# Shaping a nanobody against a Neptuniibacter c-type cytochrome

The starting design was a 125-residue nanobody (VHH) set against a c-type cytochrome from an unclassified Neptuniibacter. The target sequence may represent just one domain of that protein. All structures and outcomes here were computed, not measured by experiment.

Target: MKLKMKLPLLVLPLLLGEAVYADSQATYQQKCMACHDNGVAGAPKMTDRGAWTARLAERGIEGLYTSALKGRKAMPPKGACFDCSDEQIKRVVDFMVKGN

Starting nanobody: QVQLVESGGGLVQAGGSLRLSCAASGRTSSIENMGWFRQAPGKEREFVAAINLSDGSTYYADSVKGRFTISRDNAKNTVYLQMNSLKPEDTAVYYCAAMVRLPLGYGGGYSLLYWGQGTQVTVSS

Folding the sequences together gives this model.
């Protein structure tokens, strides 16, 4: 099958946004889900909106980035995504805080 | 499934050394990372050290850097935690953990975490 989808120029910004979102979801599933889906060792669950709101109020988004990058308590540095860049980690934190 | 068995815990005086072992069995080819956590009585479990099994990179909590070393023997599916210069604050149950990546879902899979039963380390002053 030789079907190549040619995307018009007007659709390109949507594909970039979808690719960034999908990358964060994939990183969450591959690296973070082991602890954050079931609340392992006190990890705030993805579904626990109050836990994330409380942490934002306490430490702000920059505090959450620092906790994720350097590790905190039971959370390893970068949540054990050791090959993730700092920017990828921050995007996953944003993804988790928004609760998609 | 993955099974993890820790060994090497015990009683040691402050300043001493212990070496913990964690042997993995079962579907070990799916393990991406292995590591150690610890839990003192009445406290939350905390991260100690981890090793990436593909490239050998190691990671440590600040409280143990320079004193603890994690290493691996891939032929035996075993990781070790060499604990030197032990302090009473290191007293805890030490748990081995394995992060497994399964080939399902978006982005090439998802992760699961397996735990061992734990081994007691007691550091007396």
């Amino acid at each position: 099958m030789k079907l190549k989808m040619k995307l018009p120029l007007l659709v390109l910004p949507l594909l970039l946004g979808e690719a960034v979102y999908a990358d964060s979801q994939a990183t969450y599933q591959q690296k973070c889900m082991a602890c954050h889906d079931n609340g392992v060792a006190g990890a705030p669950k993805m579904t626990d909106r109050g836990a994330w709101t409380a942490r934002l109020a306490e430490r702000g988004i920059e505090g959450l980035y620092t906790s994720a990058l350097k590790g905190r308590k039971a959370m390893p540095p970068k949540g054990a995504c050791f090959d993730c860049s700092d920017e990828q980690i921050k995007r996953v934190v944003d993804f988790m805080v928004k609760g998609n | 499934q993955v099974q993890l068995v820790e060994s090497g815990g015990g009683l040691v005086q402050a300043g001493g050394s212990l070496r913990l072992s964690c042997a993995a069995s079962g579907r070990t080819s799916s393990i991406e990372n292995m590591g150690w956590f610890r839990q003192a009585p009445g406290k939350e479990r905390e991260f100690v050290a981890a090793i990436n099994l593909s490239d050998g990179s190691t990671y440590y909590a600040d409280s143990v850097k320079g004193r603890f070393t994690i290493s691996r023997d891939n032929a035996k599916n075993t990781v070790y935690l060499q604990m030197n210069s032990l302090k009473p604050e290191d007293t805890a149950v030490y748990y081995c953990a394995a992060m497994v990546r399964l080939p399902l879902g978006y982005g090439g899979g998802y992760s699961l975490l397996y735990w061992g039963q734990g081994t007691q380390v007691t550091v007396s002053s």

Residues are numbered sequentially along each chain, not by an antibody scheme. Replacements always refer to the nanobody.

The nanobody initially spanned a helical patch and a stretch of loops. At the helical patch, its CDR3 residues R101, G107 and S111 hydrogen-bonded to target Q30, with S111 also bonding to target Q29 and A34. Binder Y110 rested on target Q29 and M33, and E32 in CDR1 formed a salt bridge with target K31.

On the loop side, binder N33, A50 and Y59 gathered around target F82. In the framework, F47 made a backbone hydrogen bond with target K73 and lay against A74, P76 and P77, while F37 touched target A74 and W115 touched target V40. Each design was made from the current lead, initially this nanobody, and compared with it.

## CDR3 and CDR1 at the helical patch

R101->L/S111->A ranked worse than the starting design, and no reliable pose emerged. Binder R101 had hydrogen-bonded to target Q30, although its charge lay close to that of target K31. Leucine removed the like charge but also the hydrogen-bonding group, and alanine removed the hydroxyl that S111 could offer the target backbone. Either polar loss may have mattered.

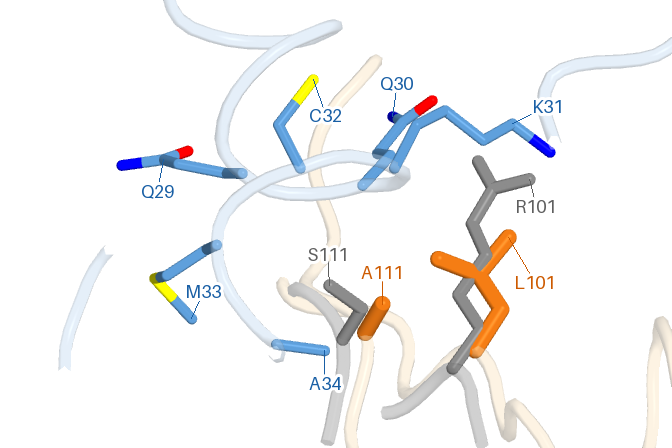
R101->L and S111->A near target Q29, Q30, K31 and A34, with old side chains in gray, new ones in orange and target residues in blue. In every panel, a dashed line is a polar contact in that particular model; the text goes by what most predictions agree on, which may be fewer bonds.

E32->D/S111->L also ranked worse, with the nanobody's placement left uncertain. Aspartate kept the charge of E32 but had less reach toward target K31. Leucine put a bulky, nonpolar group where serine had fitted closely against the target helix.

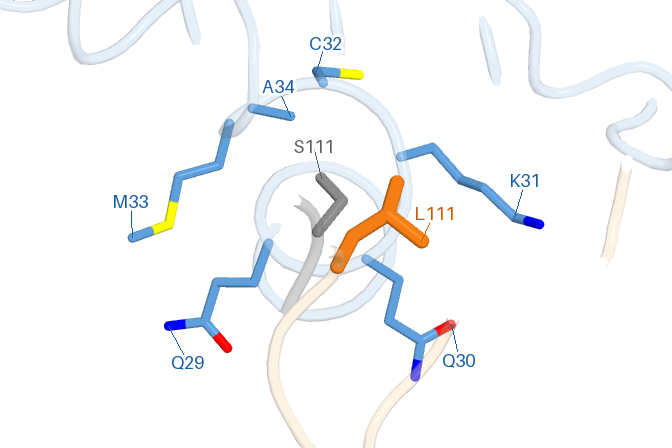
S111->L beside target Q29, Q30, K31 and A34.

With N33->D/L112->K, the ranking was again worse and the complex could not be modelled with confidence. Binder N33 had hydrogen-bonded to the backbone of target A80 and leaned on F82. Aspartate lacks the donor group of asparagine and may have been uncomfortable beside an aromatic ring. Binder L112 had only grazed target A34, so its contacts said little about lysine's effect.

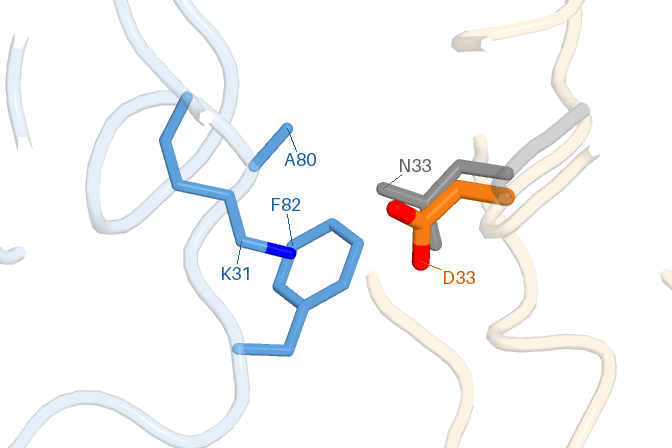
N33->D with target K31, A80 and F82.

## CDR2 at the loops and the flanks of CDR3

N52->K/L112->Y ranked better and became the current lead. In CDR2, N52 had made no lasting contact, whereas K52 lay along target F82 and formed a salt bridge with D83. Lysine suited this spot chemically, with a hydrocarbon stem for the ring and a charged tip for the acid. Binder Y112, like the leucine, only brushed target A34. Nearby, binder S111 gained packing on target K31 and lost its bond to the Q30 backbone. The contacts pointed toward K52, though it was not tested alone.

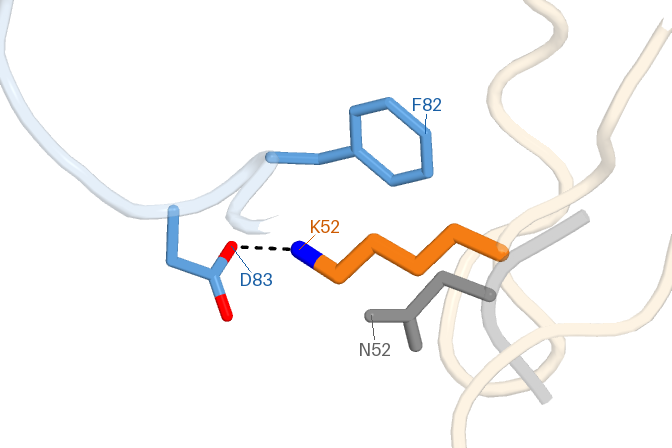
N52->K next to target F82 and D83.

R101->Q/L113->P ranked far worse and gave no trustworthy pose. Glutamine could in principle have kept the bond from binder R101 to target Q30, though with a shorter reach. Binder L113 had scarcely touched target A34, C35 and V40, but proline restricts the backbone and removes its amide hydrogen, so it may have distorted CDR3.

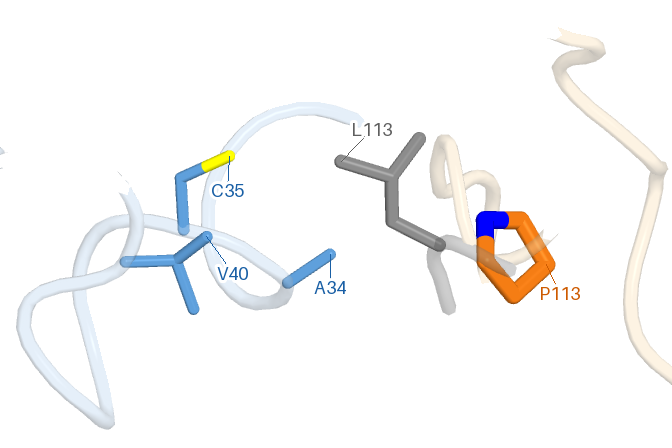
L113->P near target A34, C35 and V40.

The ranking was about the same for G108->T/Y112->K, and the lead was retained. Binder position 108 remained at the fringe of target Q30, and position 112 at the fringe of target A34. Neither engaged the target much in this pose, which probably explained the tolerance.

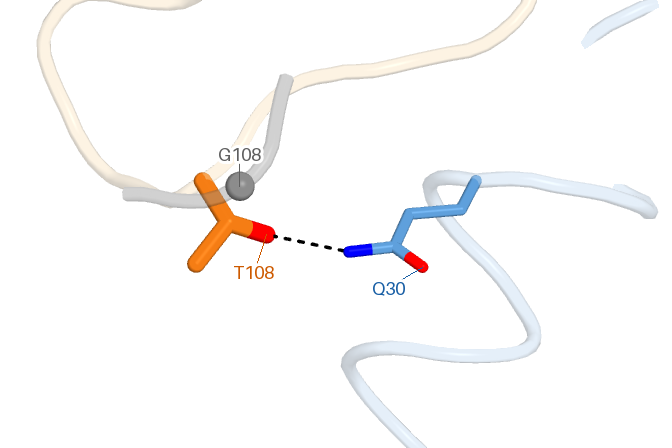
G108->T beside target Q30.

Y59->W/L113->R ranked far worse, with no dependable arrangement of the two chains. Binder Y59 in CDR2 had rested against target F82, and the larger tryptophan may have crowded that site. Arginine added a charge at the lightly engaged binder position 113, but the two effects could not be separated.

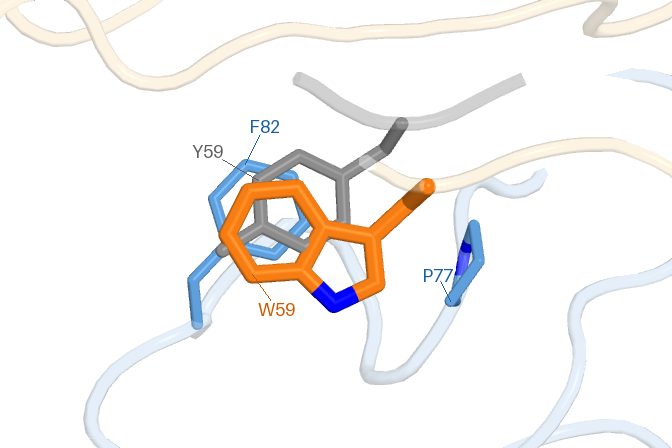
Y59->W with target P77 and F82.

## Around target F82 and the helix backbone

A far worse ranking followed N33->R/S111->L, for which the pose was unresolved. Arginine was much longer than the asparagine that had fitted against target A80 and F82. Binder S111 had been bonded to the backbone of target Q29 and A34 and nestled against Q30, K31 and A34. Leucine's second poor showing there suggested a need for something small and polar in this pose.

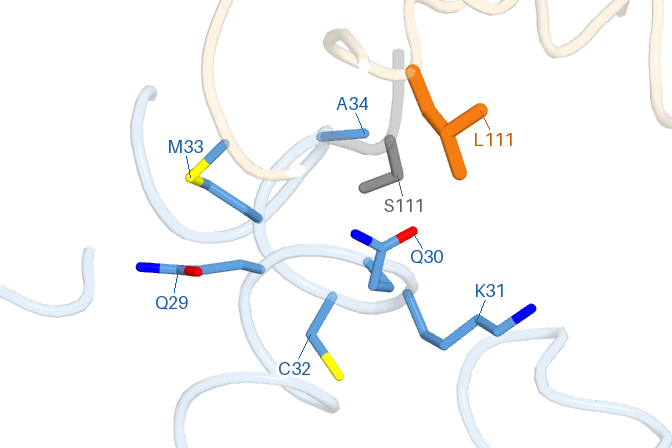
S111->L against the target stretch from Q29 to A34.

E32->R/Y59->W ranked far worse too, without a convincing complex. The charge reversal at binder position 32 exchanged a salt bridge with target K31 for likely repulsion. Tryptophan again displaced the tyrosine beside target F82, and again had a partner that could share the blame.

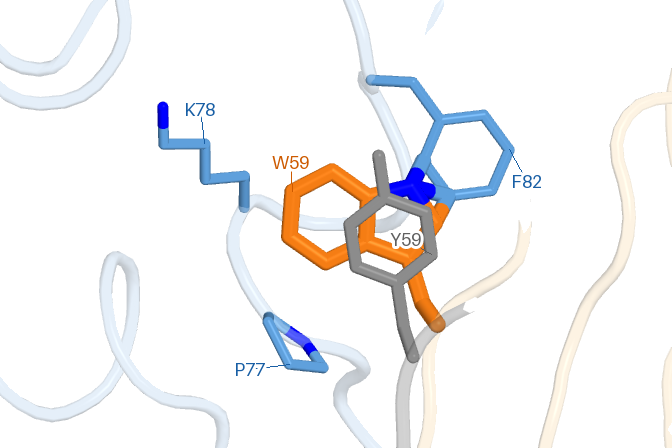
Y59->W near target P77, K78 and F82.

For Y110->G/S111->G, the result was a far worse ranking and an ill-defined pose. The replacements stripped away the ring that had covered target M33 and the hydroxyl beside the helix backbone. Adjacent glycines probably also made CDR3 more flexible and harder to hold in place.

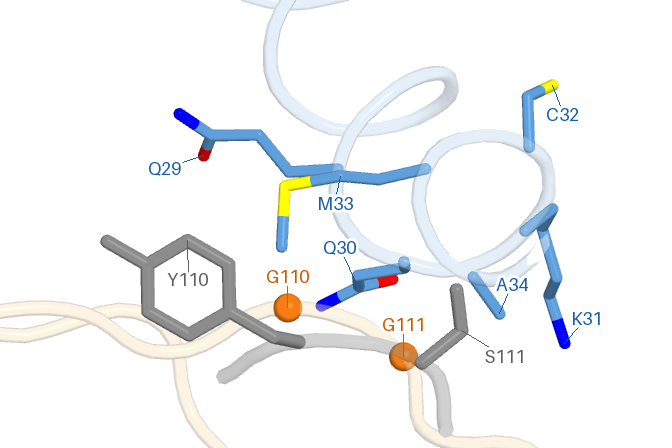
Y110->G and S111->G facing target Q29, Q30, M33 and A34.

## The CDR3 tip along target Q29 to A34

G109->Y/L113->R ranked better and took over as the current lead. Binder G109 had hardly reached target Q29 and Q30, but Y109 spread across Q30, M33 and A34, a plausible bed for a flat ring. Binder R113 made no persistent contact. Its presence here showed that arginine at 113 could be tolerated, despite the earlier result alongside W59.

The interface also rearranged. Binder L104 and G108 now made backbone hydrogen bonds to target Q29, and Y110 lay on target Q30 and K31, bonding backbone to backbone with Q30. In the framework, R45 gained a backbone bond with target A74 and E46 settled against target K73. Binder E32 lost its salt bridge with target K31, N33 its bond to target A80, and F37 its packing on target A74.

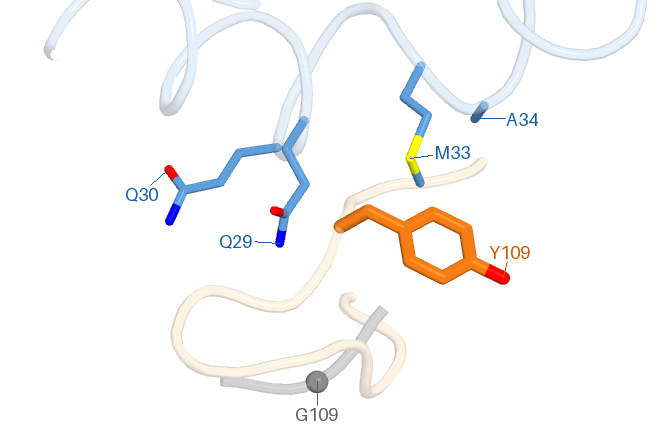
G109->Y at target Q29, Q30, M33 and A34, with the old binder laid onto the new pose.

G108->T/Y109->R ranked far worse. Binder R109 bonded to the backbone of target Q29 and lay against Q29 and M33, but gave up the tyrosine's coverage of Q30 and A34. T108 lost the glycine's bond to target Q29. Binder L104 also came away from target Q29, and R45 lost its bond with target A74. Threonine had seemed harmless earlier, but position 108 now had a backbone contact to lose.

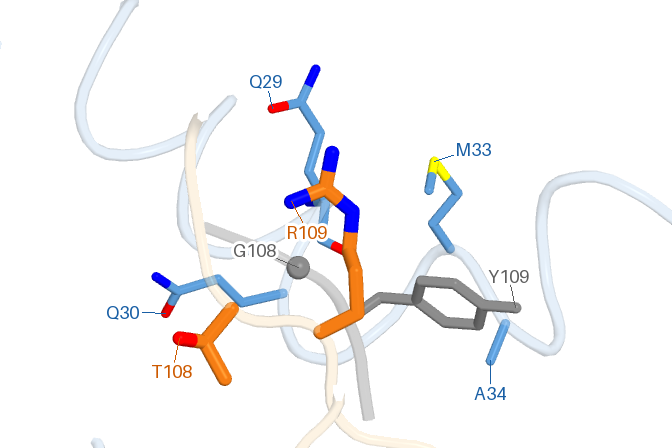
G108->T and Y109->R with target Q29, Q30, M33 and A34.

Y109->F/Y110->R likewise ranked far worse, and its binding mode could not be established. Phenylalanine kept the ring at binder position 109 and dropped only the hydroxyl. Arginine at 110 was the larger chemical change, putting a positive charge where a ring had rested on target K31. Repulsion was plausible but not isolated.

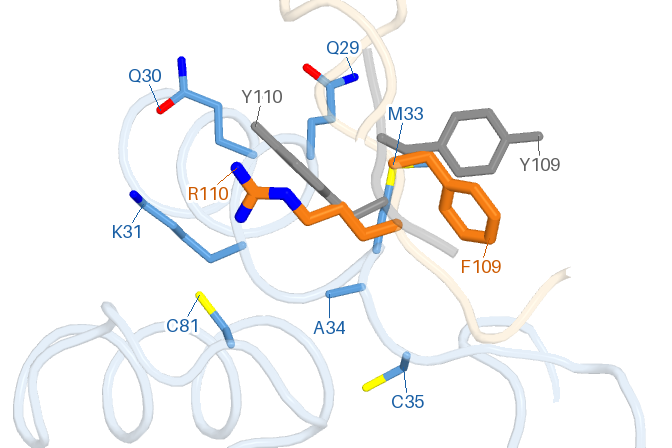
Y109->F and Y110->R near target Q30, K31, M33 and A34.

## Contacts at target Q29 and A80

Y59->K/G108->N ranked worse. Binder K59 touched more of the target loop than tyrosine had, lying against P77, A80 and F82 and bonding to the C81 backbone. Binder Y112 also reached target A80. However, A50 left target F82, K52 lost its salt bridge with target D83, and neither N108 nor L104 retained a backbone bond to target Q29. Losses at the helix may have outweighed gains at the loop.

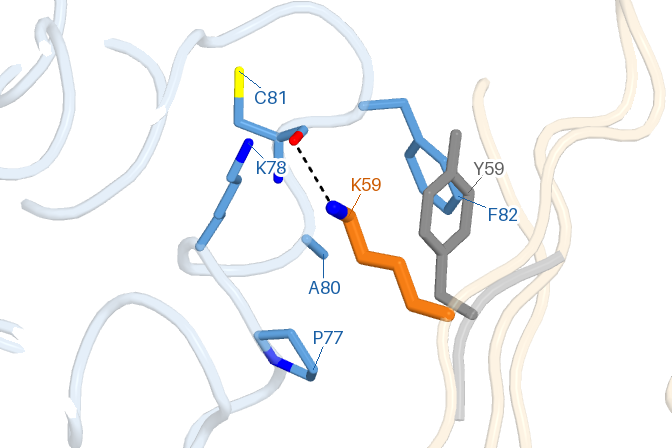
Y59->K beside target P77, A80, C81 and F82.

L104->Q/Y110->W came out ranking far worse. Binder W110 preserved the tyrosine's backbone bond with target Q30 and its packing on Q30 and K31. Q104, in contrast, lost the steady hold that leucine had on target Q29 and M33. The backbone bonds from binder G107 to target Q30, G108 to Q29 and R45 to A74 disappeared as well. A hydrophobic side chain at 104 may have helped seat the whole CDR3 tip.

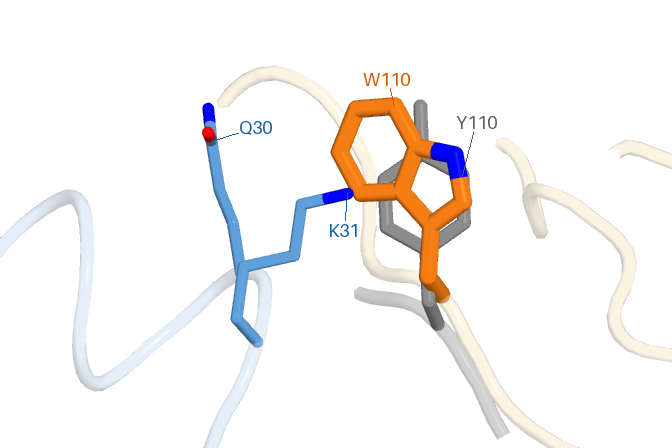
Y110->W against target Q30 and K31.

G107->D/Y110->W also ranked far worse, this time with no credible pose. Binder G107 had bonded to target Q30 through its backbone, and aspartate may have obstructed that close approach or disfavored the turn. Tryptophan had kept its local contacts in the preceding design, which cast suspicion on D107 without clearing W110.

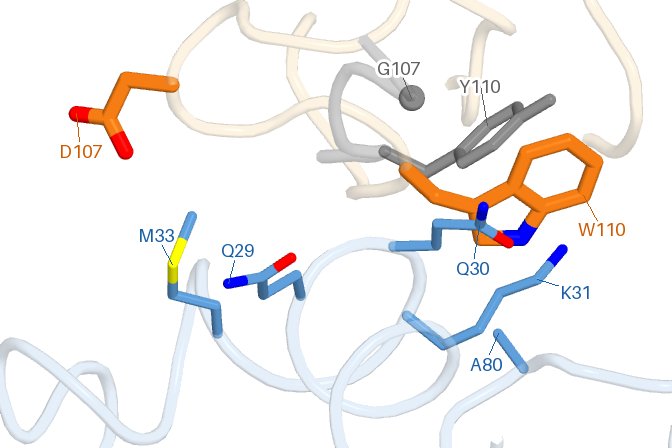
G107->D and Y110->W near target Q29, Q30, K31 and M33.

The ranking was far worse for M99->F/G108->E. In CDR3, F99 packed on target A80 as methionine had, and Y112 joined it there. E108 merely skimmed target Q30 and lost the bond to Q29. Binder L104 again let go of target Q29, and R45 of target A74. Since the rearrangement, every design with a side chain at 108 had lost the Q29 bonds from both 104 and 108, suggesting that this turn depended on glycine.

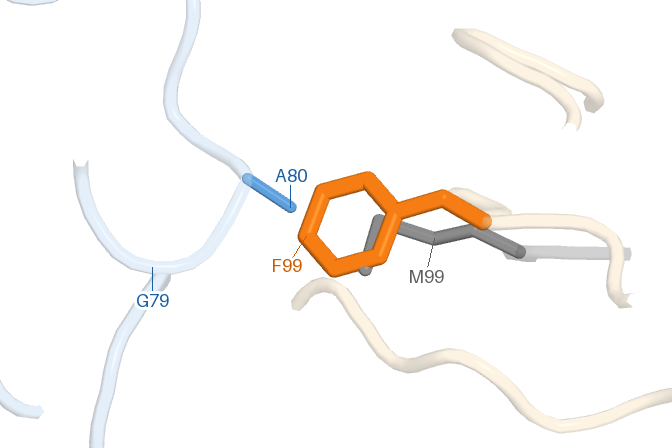
M99->F next to target G79 and A80.

Y59->I/L104->Y ranked far better and became the current lead. Binder I59 packed against target P77, A80 and F82, where tyrosine had engaged only F82. Its compact, branched side chain seemed well matched to this nonpolar surface. Binder Y104 kept leucine's backbone bond to target Q29 and its packing on Q29 and M33, perhaps covering them more fully.

Binder Y112 gained contact with target A80. Meanwhile, R45 lost its bond with target A74, A50 its packing on target F82, and K52 its salt bridge with target D83, so none of these was indispensable. The contacts did not fully explain the size of the gain or reveal which replacement contributed more.

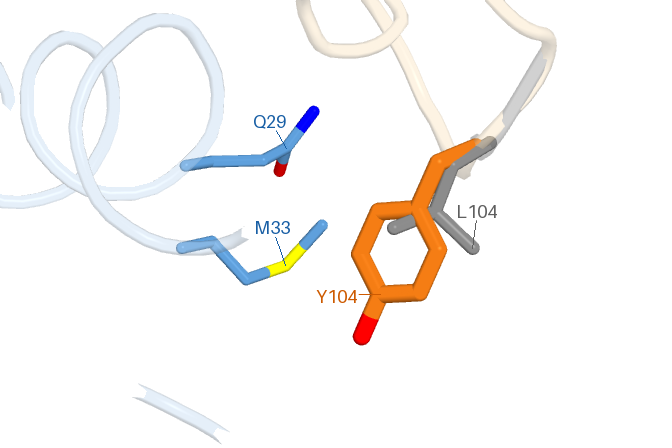
L104->Y with target Q29 and M33.

## The resulting interface

This last lead was the best design overall. It carried N52->K/Y59->I/L104->Y/G109->Y/L112->Y/L113->R, ranked far better than the starting nanobody and had a confidently predicted interface.

Final nanobody: QVQLVESGGGLVQAGGSLRLSCAASGRTSSIENMGWFRQAPGKEREFVAAIKLSDGSTIYADSVKGRFTISRDNAKNTVYLQMNSLKPEDTAVYYCAAMVRLPYGYGGYYSYRYWGQGTQVTVSS

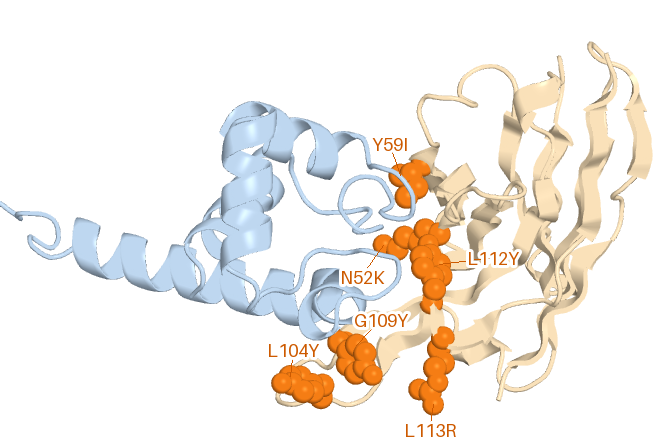
The whole final complex, with the target in pale blue, the nanobody in pale orange and the side chains that differ from the start as orange spheres.

At the helical patch, the predictions favored aromatic packing combined with backbone hydrogen bonds. Binder Y104 covered target Q29 and M33, Y109 covered Q30, M33 and A34, and Y110 covered Q30 and K31. The backbones of binder Y104, Y106 and G108 bonded to target Q29, and those of G107 and Y110 to Q30. Glycine appeared best suited to positions 107 and 108.

At the loops, the predictions favored mainly nonpolar contact, with compact I59 against target P77, A80 and F82. Binder N33 and K52 flanked target F82, while M99 and Y112 rested on target A80. Framework E46 and F47 held target K73, with F47 also lying on P76 and P77. No salt bridge was needed in the final model.

The predictions argued against side chains at binder positions 107 and 108 in this pose, glutamine at 104, arginine at 109 or 110, and tryptophan at 59. In the earlier pose, they also disfavored replacing S111. Because replacements came in pairs, these cautions remained inferences. Overall, the predictions favored adding hydrophobic coverage while keeping the CDR3 backbone seated against target Q29 and Q30.